Nanobody replacements against ribosome-binding factor A

The target was ribosome-binding factor A from Oscillospiraceae.

Target sequence: MASTKIERLNEDIKRELISIVSQMKDPRLDCFLTIMRVETAPDLTNAKVHISVLEGDQACEDAIKALKKGQGFIRGELSKRLHIKRSPEFTFVKDEGAAYAQKINEILRNINKNDN

Starting nanobody, numbered sequentially rather than by an antibody scheme: EVQLVESGGGLVQPGGSLRLSCAASGGTVGGKGTGWFRQAPGKEREFVAAINLRAGYTAYADSVKGRFTISADNSKNTAYLQMNSLKPEDTAVYYCAKRSRADHLDWGQGTLVTVSS

Folding the sequences together gives this model.
Amino acid sequence: MASTKIERLNEDIKRELISIVSQMKDPRLDCFLTIMRVETAPDLTNAKVHISVLEGDQACEDAIKALKKGQGFIRGELSKRLHIKRSPEFTFVKDEGAAYAQKINEILRNINKNDN
Amino acid sequence: EVQLVESGGGLVQPGGSLRLSCAASGGTVGGKGTGWFRQAPGKEREFVAAINLRAGYTAYADSVKGRFTISADNSKNTAYLQMNSLKPEDTAVYYCAKRSRADHLDWGQGTLVTVSS
């Protein structure tokens, strides 16, 4: 089996990122944005975050720019919430593996998968 | 808790127009993404249009581009869908949805649009 420690970290990061991003004030983040998955490197130094934005590719690229600009804030909040000394450096990318219908289905399910 | 109430649905002839409204109460339509979805009988719910009020983005499904226009009025806490050049295939229950907090959507009850001669 893959490391359950890395898989657990990915889910914890995803949950906290959703919350952190919801608190950010940049208007480019006020869209139908979904964090599809988080992939943390085995050495814990980097993580790739796959983003889907229903409004389209331009809105997604602008959201990614906003997230990238806010990386210091995001990493600081994440370290505090997860009680870790250093957060991985995040690379935010457009999710290329999800079809449009899959993006819609995620939104339509109204998922509170984290704790609820 | 945000409540969304759609209105403006009805029976219209092909080529006609309707304007749907989505009024929010217990929250605001601004600051988070707001959109319209629809579900025809026997089909899956599909995306129609979305607006990001603060960033000014609008997005449309290919099937409605050029015919439908989404807008919003912050002072009335209401989003609108202007539907022109309606076709029988636009017949569906139209739902308003709003991204509330975290990874969560609030939905309206739906309003029926029937396009038929």

All structures were computed, and every effect on binding was judged from those models rather than measured.

Mutant 1. The nanobody replacements G35D, A102G and H104Y were together predicted to weaken binding. In the baseline, the starting design, G35 in CDR1 had grazed target F32, while in CDR3 A102 had made a backbone hydrogen bond to target S22 and H104 had grazed target N110. The mutant could not be placed reliably on the target. A buried charge or a more flexible CDR3 might have been responsible, but the three effects could not be separated.

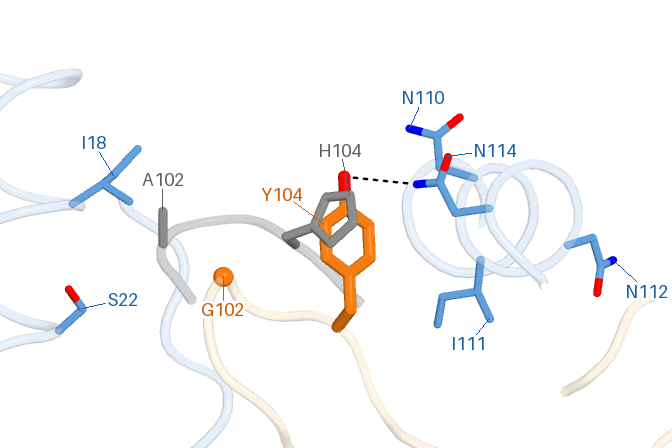
A102G and H104Y near target I18, S22, N110 and N112, with old side chains in gray, new ones in orange and target residues in blue. These views use one predicted model apiece and draw its polar contacts as dashes; some don't hold up in repeat predictions, and the text doesn't count them.

Mutant 2. G31A in CDR1 was expected to leave affinity about the same. Alanine, like glycine, only brushed target D30, so the added methyl group found little to do. Elsewhere, nanobody Y57 gained a hydrogen bond to target E55 and nanobody L105 shifted from target I107 to I111, while nanobody R45 and A102 lost contacts with target L108 and S22, respectively. The baseline was retained.

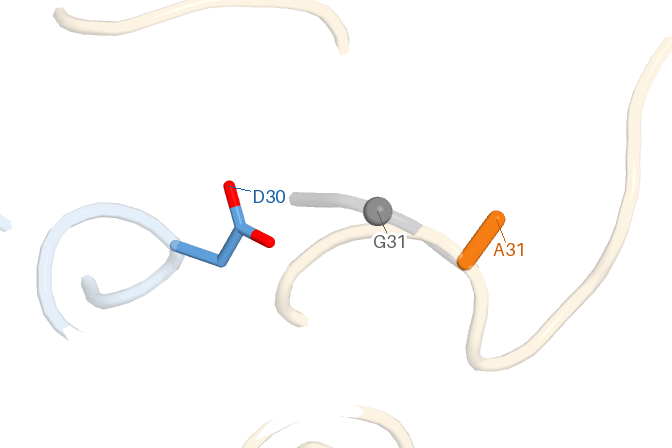
G31A beside target D30.

Mutant 3. With D103Y in CDR3, binding was predicted to weaken. The aspartate had rested against I18 in a target helix, and the tyrosine version gave no dependable model of the complex. A large ring may have been hard to fit where a short polar side chain had sat, although there were no new contacts to confirm this.

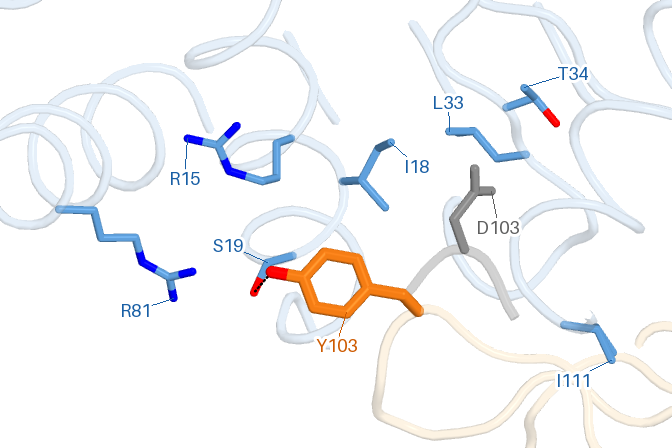
D103Y among target I18, L33, T34 and I111.

Mutant 4. Combining G33F, Y57N and D103A was expected to reduce affinity greatly. G33 in CDR1 had lain at the edge of target D30 and F32, Y57 in CDR2 had touched target A59 and hydrogen-bonded to target D62, and D103 had met target I18. The binding arrangement became uncertain. Added bulk at 33, shorter reach at 57 and lost polarity at 103 were all possible causes.

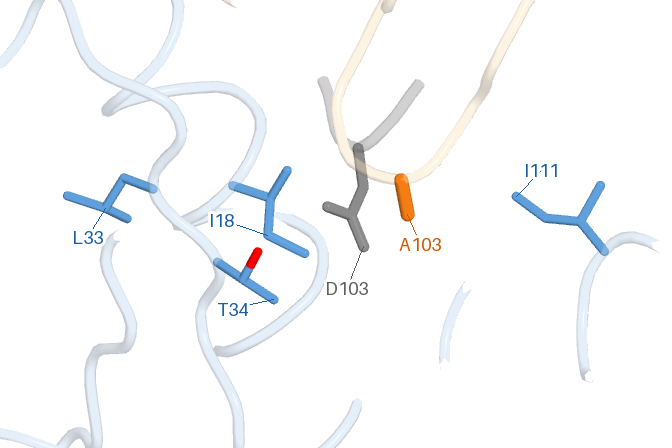
D103A near target I18, L33 and T34.

Mutant 5. N52Y in CDR2 was predicted to weaken binding. The asparagine had hydrogen-bonded to the backbone of target D30, and with tyrosine the model no longer settled on a trustworthy complex. The ring may have been awkward to accommodate so close to this target loop.

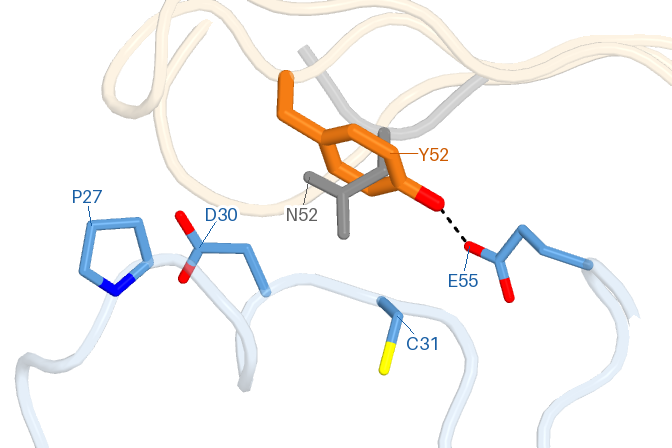
N52Y next to target P27, D30, C31 and E55.

Mutant 6. H104E in CDR3 made no appreciable difference to predicted binding. Both histidine and glutamate made only glancing contact with target N110. Tolerance of a new negative charge suggested that this side chain was peripheral. The replacement was not kept.

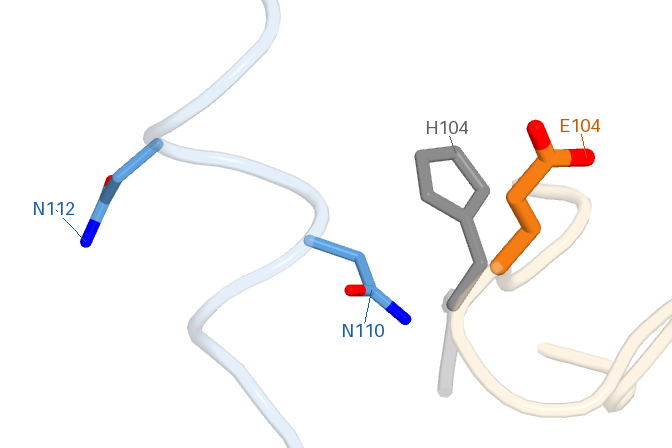
H104E near target N110 and N112.

Mutant 7. G33S in CDR1 was expected to have little effect on affinity. Where glycine had skimmed the target loop, serine hydrogen-bonded to the backbone of target D30, including through its own backbone, lay against target C31 and F32, and hydrogen-bonded to target E55. Nanobody L105 gained contact with target I111, but nanobody A102 lost its bond to target S22. That loss, or the cost of taking polar groups out of water, may have offset the gains. The baseline stayed unchanged.

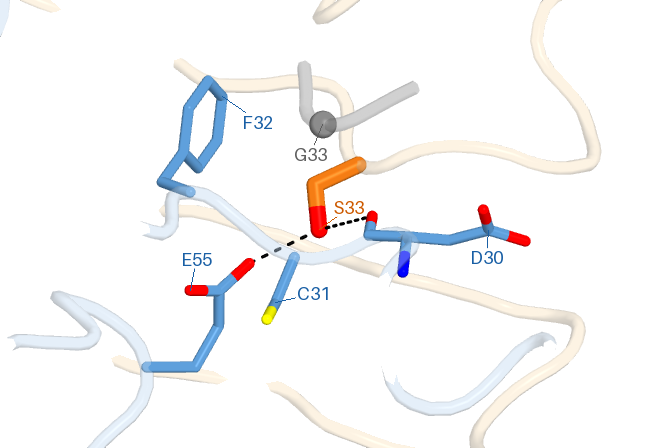
G33S with target D30, C31, F32 and E55.

Mutant 8. A102V in CDR3 was predicted to strengthen binding. Valine kept the backbone hydrogen bond to target S22 and added packing against target helix residues I18, V21 and S22 and strand residues L33 and I35. Its branched side chain appeared to fill a mostly hydrophobic recess that alanine was too short to reach. This mutant became the baseline, and in its model several other nanobody residues had new contacts, including D103 with the target strand.

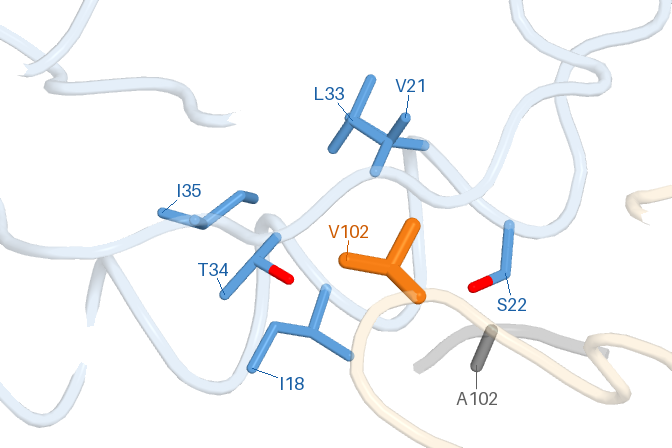
A102V among target I18, V21, S22, L33 and I35, with the old nanobody superimposed on the new pose.

Mutant 9. G33M in CDR1 was expected to reduce affinity. In the new baseline, G33 made a backbone-to-backbone hydrogen bond with target D30. Methionine still bonded to D30 through its backbone and spread over target D30, C31, F32 and E55, but nanobody R54 lost its salt bridge to D30. Since serine had been tolerated here, the longer side chain probably crowded the loop. A102V alone remained the baseline.

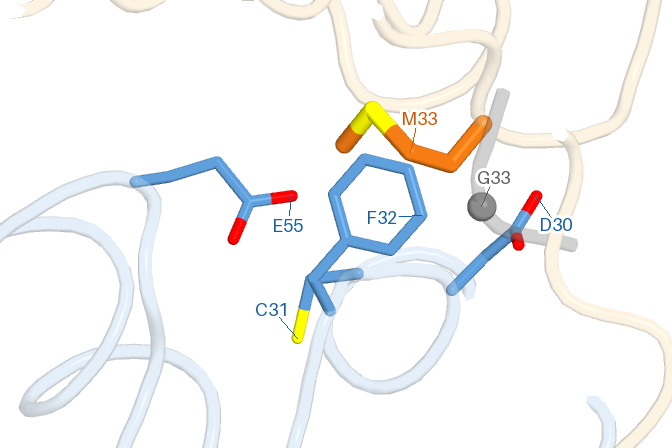
G33M against target D30, C31, F32 and E55.

Mutant 10. Weaker binding was predicted for N52L in CDR2. The baseline asparagine now hydrogen-bonded to the backbone of target P27, and leucine exchanged that bond for packing against target D30, C31 and E55. Nanobody Y57 gained contacts with target Q58 and D62. However, nanobody F37 lost target F32, nanobody A50 lost target E55, and nanobody R54 lost its bond to the backbone of target K25. In this background, the new packing apparently did not cover the losses.

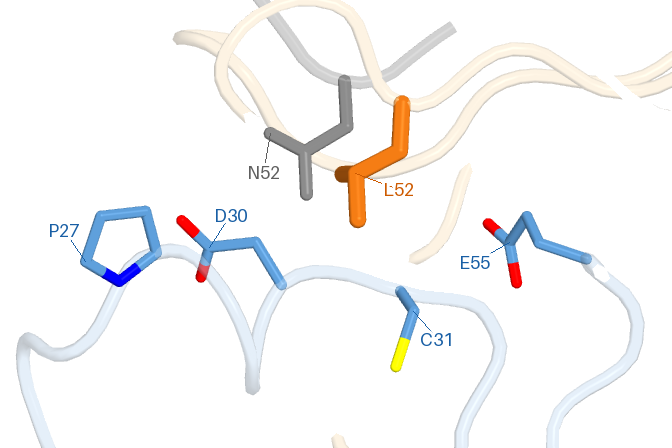
N52L beside target P27, D30, C31 and E55.

Mutant 11. K32L in CDR1 was predicted to weaken binding. Lysine had reached the backbone of target S22 with a hydrogen bond, whereas leucine only leaned on target D30. Leucine has no side-chain donor and puts a nonpolar group beside an acid, either of which could have accounted for the result.

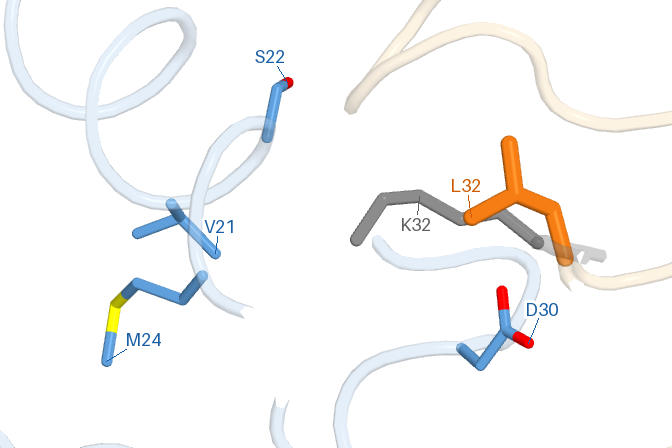
K32L near target S22 and D30.

Mutant 12. Together, G35L, N52Y and A55V were expected to reduce affinity. In CDR1, position 35 went from grazing target F32 to grazing target L54 and E55. In CDR2, V55 met target P27 as alanine had. Y52 gave up the bond to P27, lay against target D30, C31 and E55, and hydrogen-bonded to E55 and the backbone of target F32. Meanwhile, nanobody G33 lost its backbone bond with target D30, and nanobody F37 and A50 lost contact with target F32. The combined bulk may have displaced the loop, though no single replacement could be blamed.

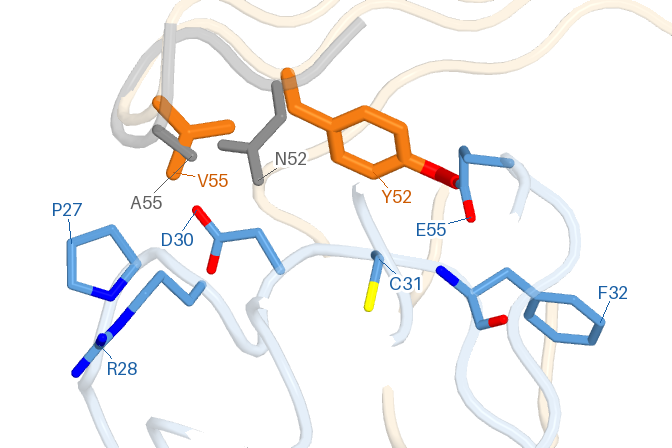
N52Y and A55V with target P27, D30, C31, F32 and E55.

Mutant 13. N52F, R99L and D103I were predicted to weaken binding severely. In the baseline, N52 had bonded to the backbone of target P27. R99 in CDR3 had hydrogen-bonded to the backbones of target L29 and C31 and rested on target F32. D103 had touched target I18 and T34, paired backbones with target L33 and bonded to the backbone of target I35. No credible complex emerged for the mutant. All three new side chains were nonpolar, which plausibly left target backbone groups without partners.

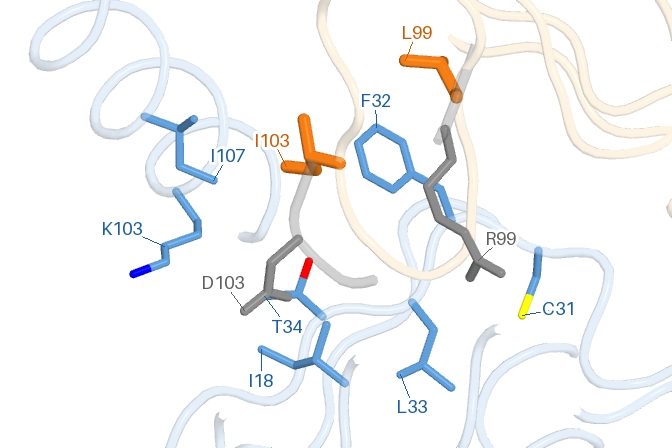
D103I and R99L near target I18, C31, F32, L33 and T34.

Mutant 14. The combination of G33A, N52L and L105M was expected to enhance affinity. A33 kept the backbone pairing with target D30 and added contact with target C31 and F32. L52 traded the bond to target P27 for packing on D30 and C31. M105 in CDR3 stayed on target F32 and moved from target I107 to I111. Nanobody R99 gained a salt bridge to target D30, and nanobody Y57 engaged target D62, while nanobody F37, R54 and A55 lost contacts with target F32, K25 and P27, respectively. Because N52L alone had been unfavorable, the gain presumably depended on one or both of its companions. All three replacements joined A102V in the baseline.

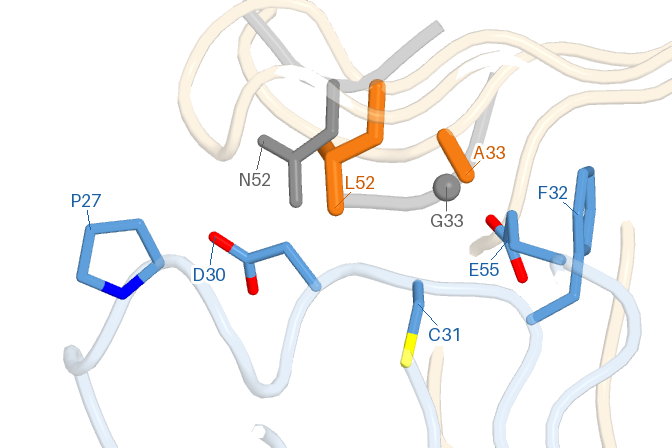
G33A and N52L along target P27, D30, C31 and F32.

Mutant 15. D103N in CDR3 was predicted to strengthen binding. Asparagine preserved the packing on target I18 and T34 and the hydrogen bonds to the backbones of target L33 and I35, and it added a backbone pairing with target N112. A neutral amide of nearly the same shape probably suited this partly hydrophobic site better than a charged carboxylate, while still being able to hydrogen-bond. The replacement was carried into the baseline.

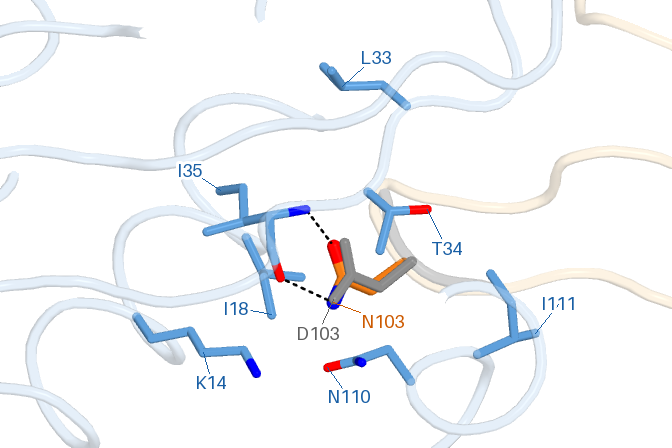
D103N among target I18, L33, T34 and I35.

Mutant 16. For L52R in CDR2, the expected affinity was essentially unchanged. Arginine retained the contacts with target D30 and C31 and restored a hydrogen bond to the backbone of target P27. Nanobody R54 lost its contact with P27, nanobody E44 exchanged a bond to target N105 for contact with target A101, and nanobody M105 moved from target I111 back to I107. These exchanges appeared to balance, and the baseline kept leucine.

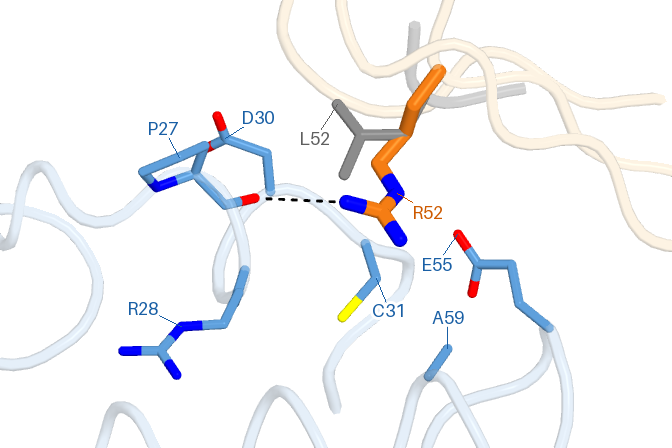
L52R beside target P27, D30 and C31.

Mutant 17. A33N, R54Y and R99K together left predicted binding about level. N33 hydrogen-bonded to target E55 and the backbone of target D30 and still touched target F32, but lost the backbone pairing with D30 and the contact with target C31. Y54 in CDR2 lay on target P27 and R28 and bonded to target D62. K99 kept the bond to the backbone of target L29, though not C31, and packed along target D30, C31 and F32. Nanobody Y57 shifted from target E55 to Q58. The salt bridges from positions 54 and 99 to D30 disappeared, so they were apparently replaceable in this combination. The baseline did not change.

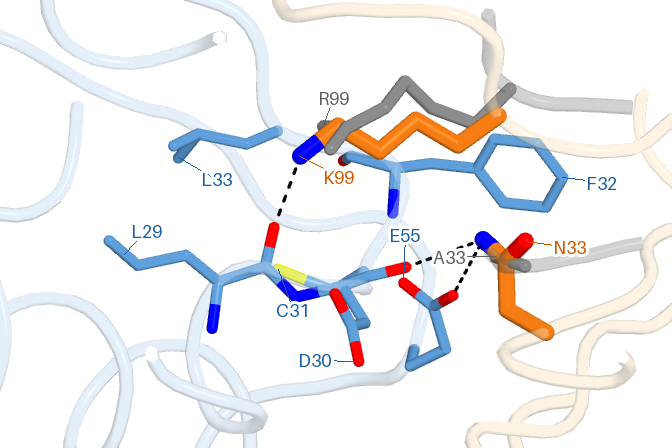
R99K and A33N with target L29, D30, C31, F32 and E55.

Mutant 18. N103V in CDR3 was expected to reduce affinity sharply. Asparagine had contacted target I18 and T34 and hydrogen-bonded to the backbones of target L33, I35 and N112, whereas valine left the nanobody without a well-defined placement. Valine has no side-chain hydrogen bonding and branches close to the backbone, which may have disturbed the fit against the target strand. It was not kept.

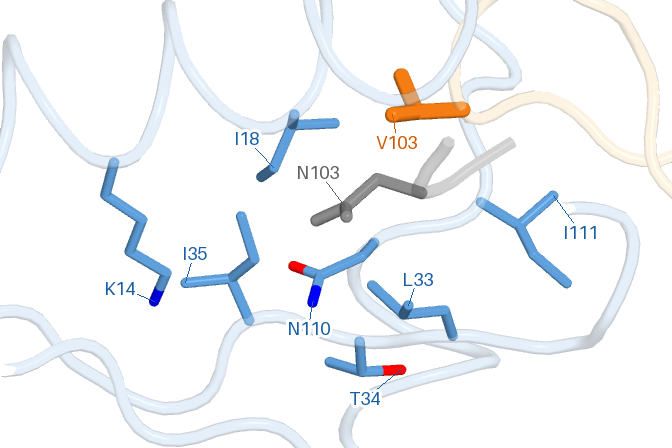
N103V near target I18, L33, T34 and I35.

The best design was mutant 15, carrying G33A, N52L, A102V, D103N and L105M. Its interface was modelled with confidence, and it was predicted to bind far more strongly than the starting nanobody.

Final sequence: EVQLVESGGGLVQPGGSLRLSCAASGGTVGGKATGWFRQAPGKEREFVAAILLRAGYTAYADSVKGRFTISADNSKNTAYLQMNSLKPEDTAVYYCAKRSRVNHMDWGQGTLVTVSS

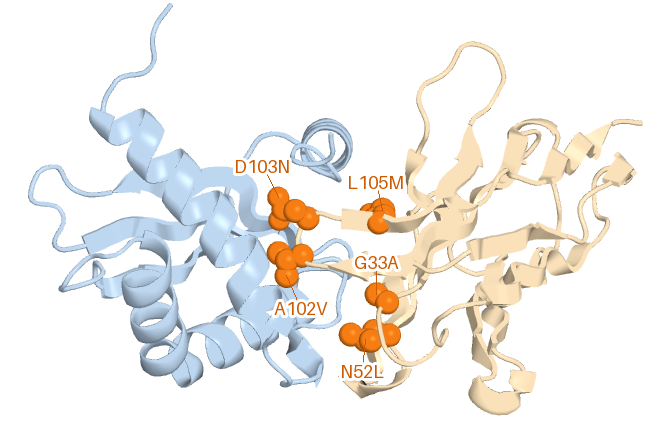
The final complex, with the target in pale blue, the nanobody in pale orange and the side chains that differ from the start as orange spheres.

The predictions favored a CDR3 fitted against the target's helix and adjacent strand. Nanobody position 102 did best with valine, a compact hydrophobic side chain, among target I18, V21, L33 and I35. Position 103 did best with a short polar side chain, with asparagine ahead of aspartate. Every mutant with tyrosine, alanine, isoleucine or valine there was predicted to bind more weakly, although only tyrosine and valine were tried alone. M105 covered target F32 and I111, but its contribution was never isolated.

Along the target loop from P27 to F32, the models favored a small residue at nanobody position 33, lysine over leucine at 32, and a long basic side chain at 99. Leucine and arginine were comparable at 52 once A33 and M105 were present. Nanobody Y57 met target E55 and D62, and framework F37, F47 and W107, which were never varied, covered target L54 and L108. The predictions argued against large side chains at 33, aromatic rings at 52 and 103, and giving up hydrogen bonds to the target backbone merely to add hydrophobic contact.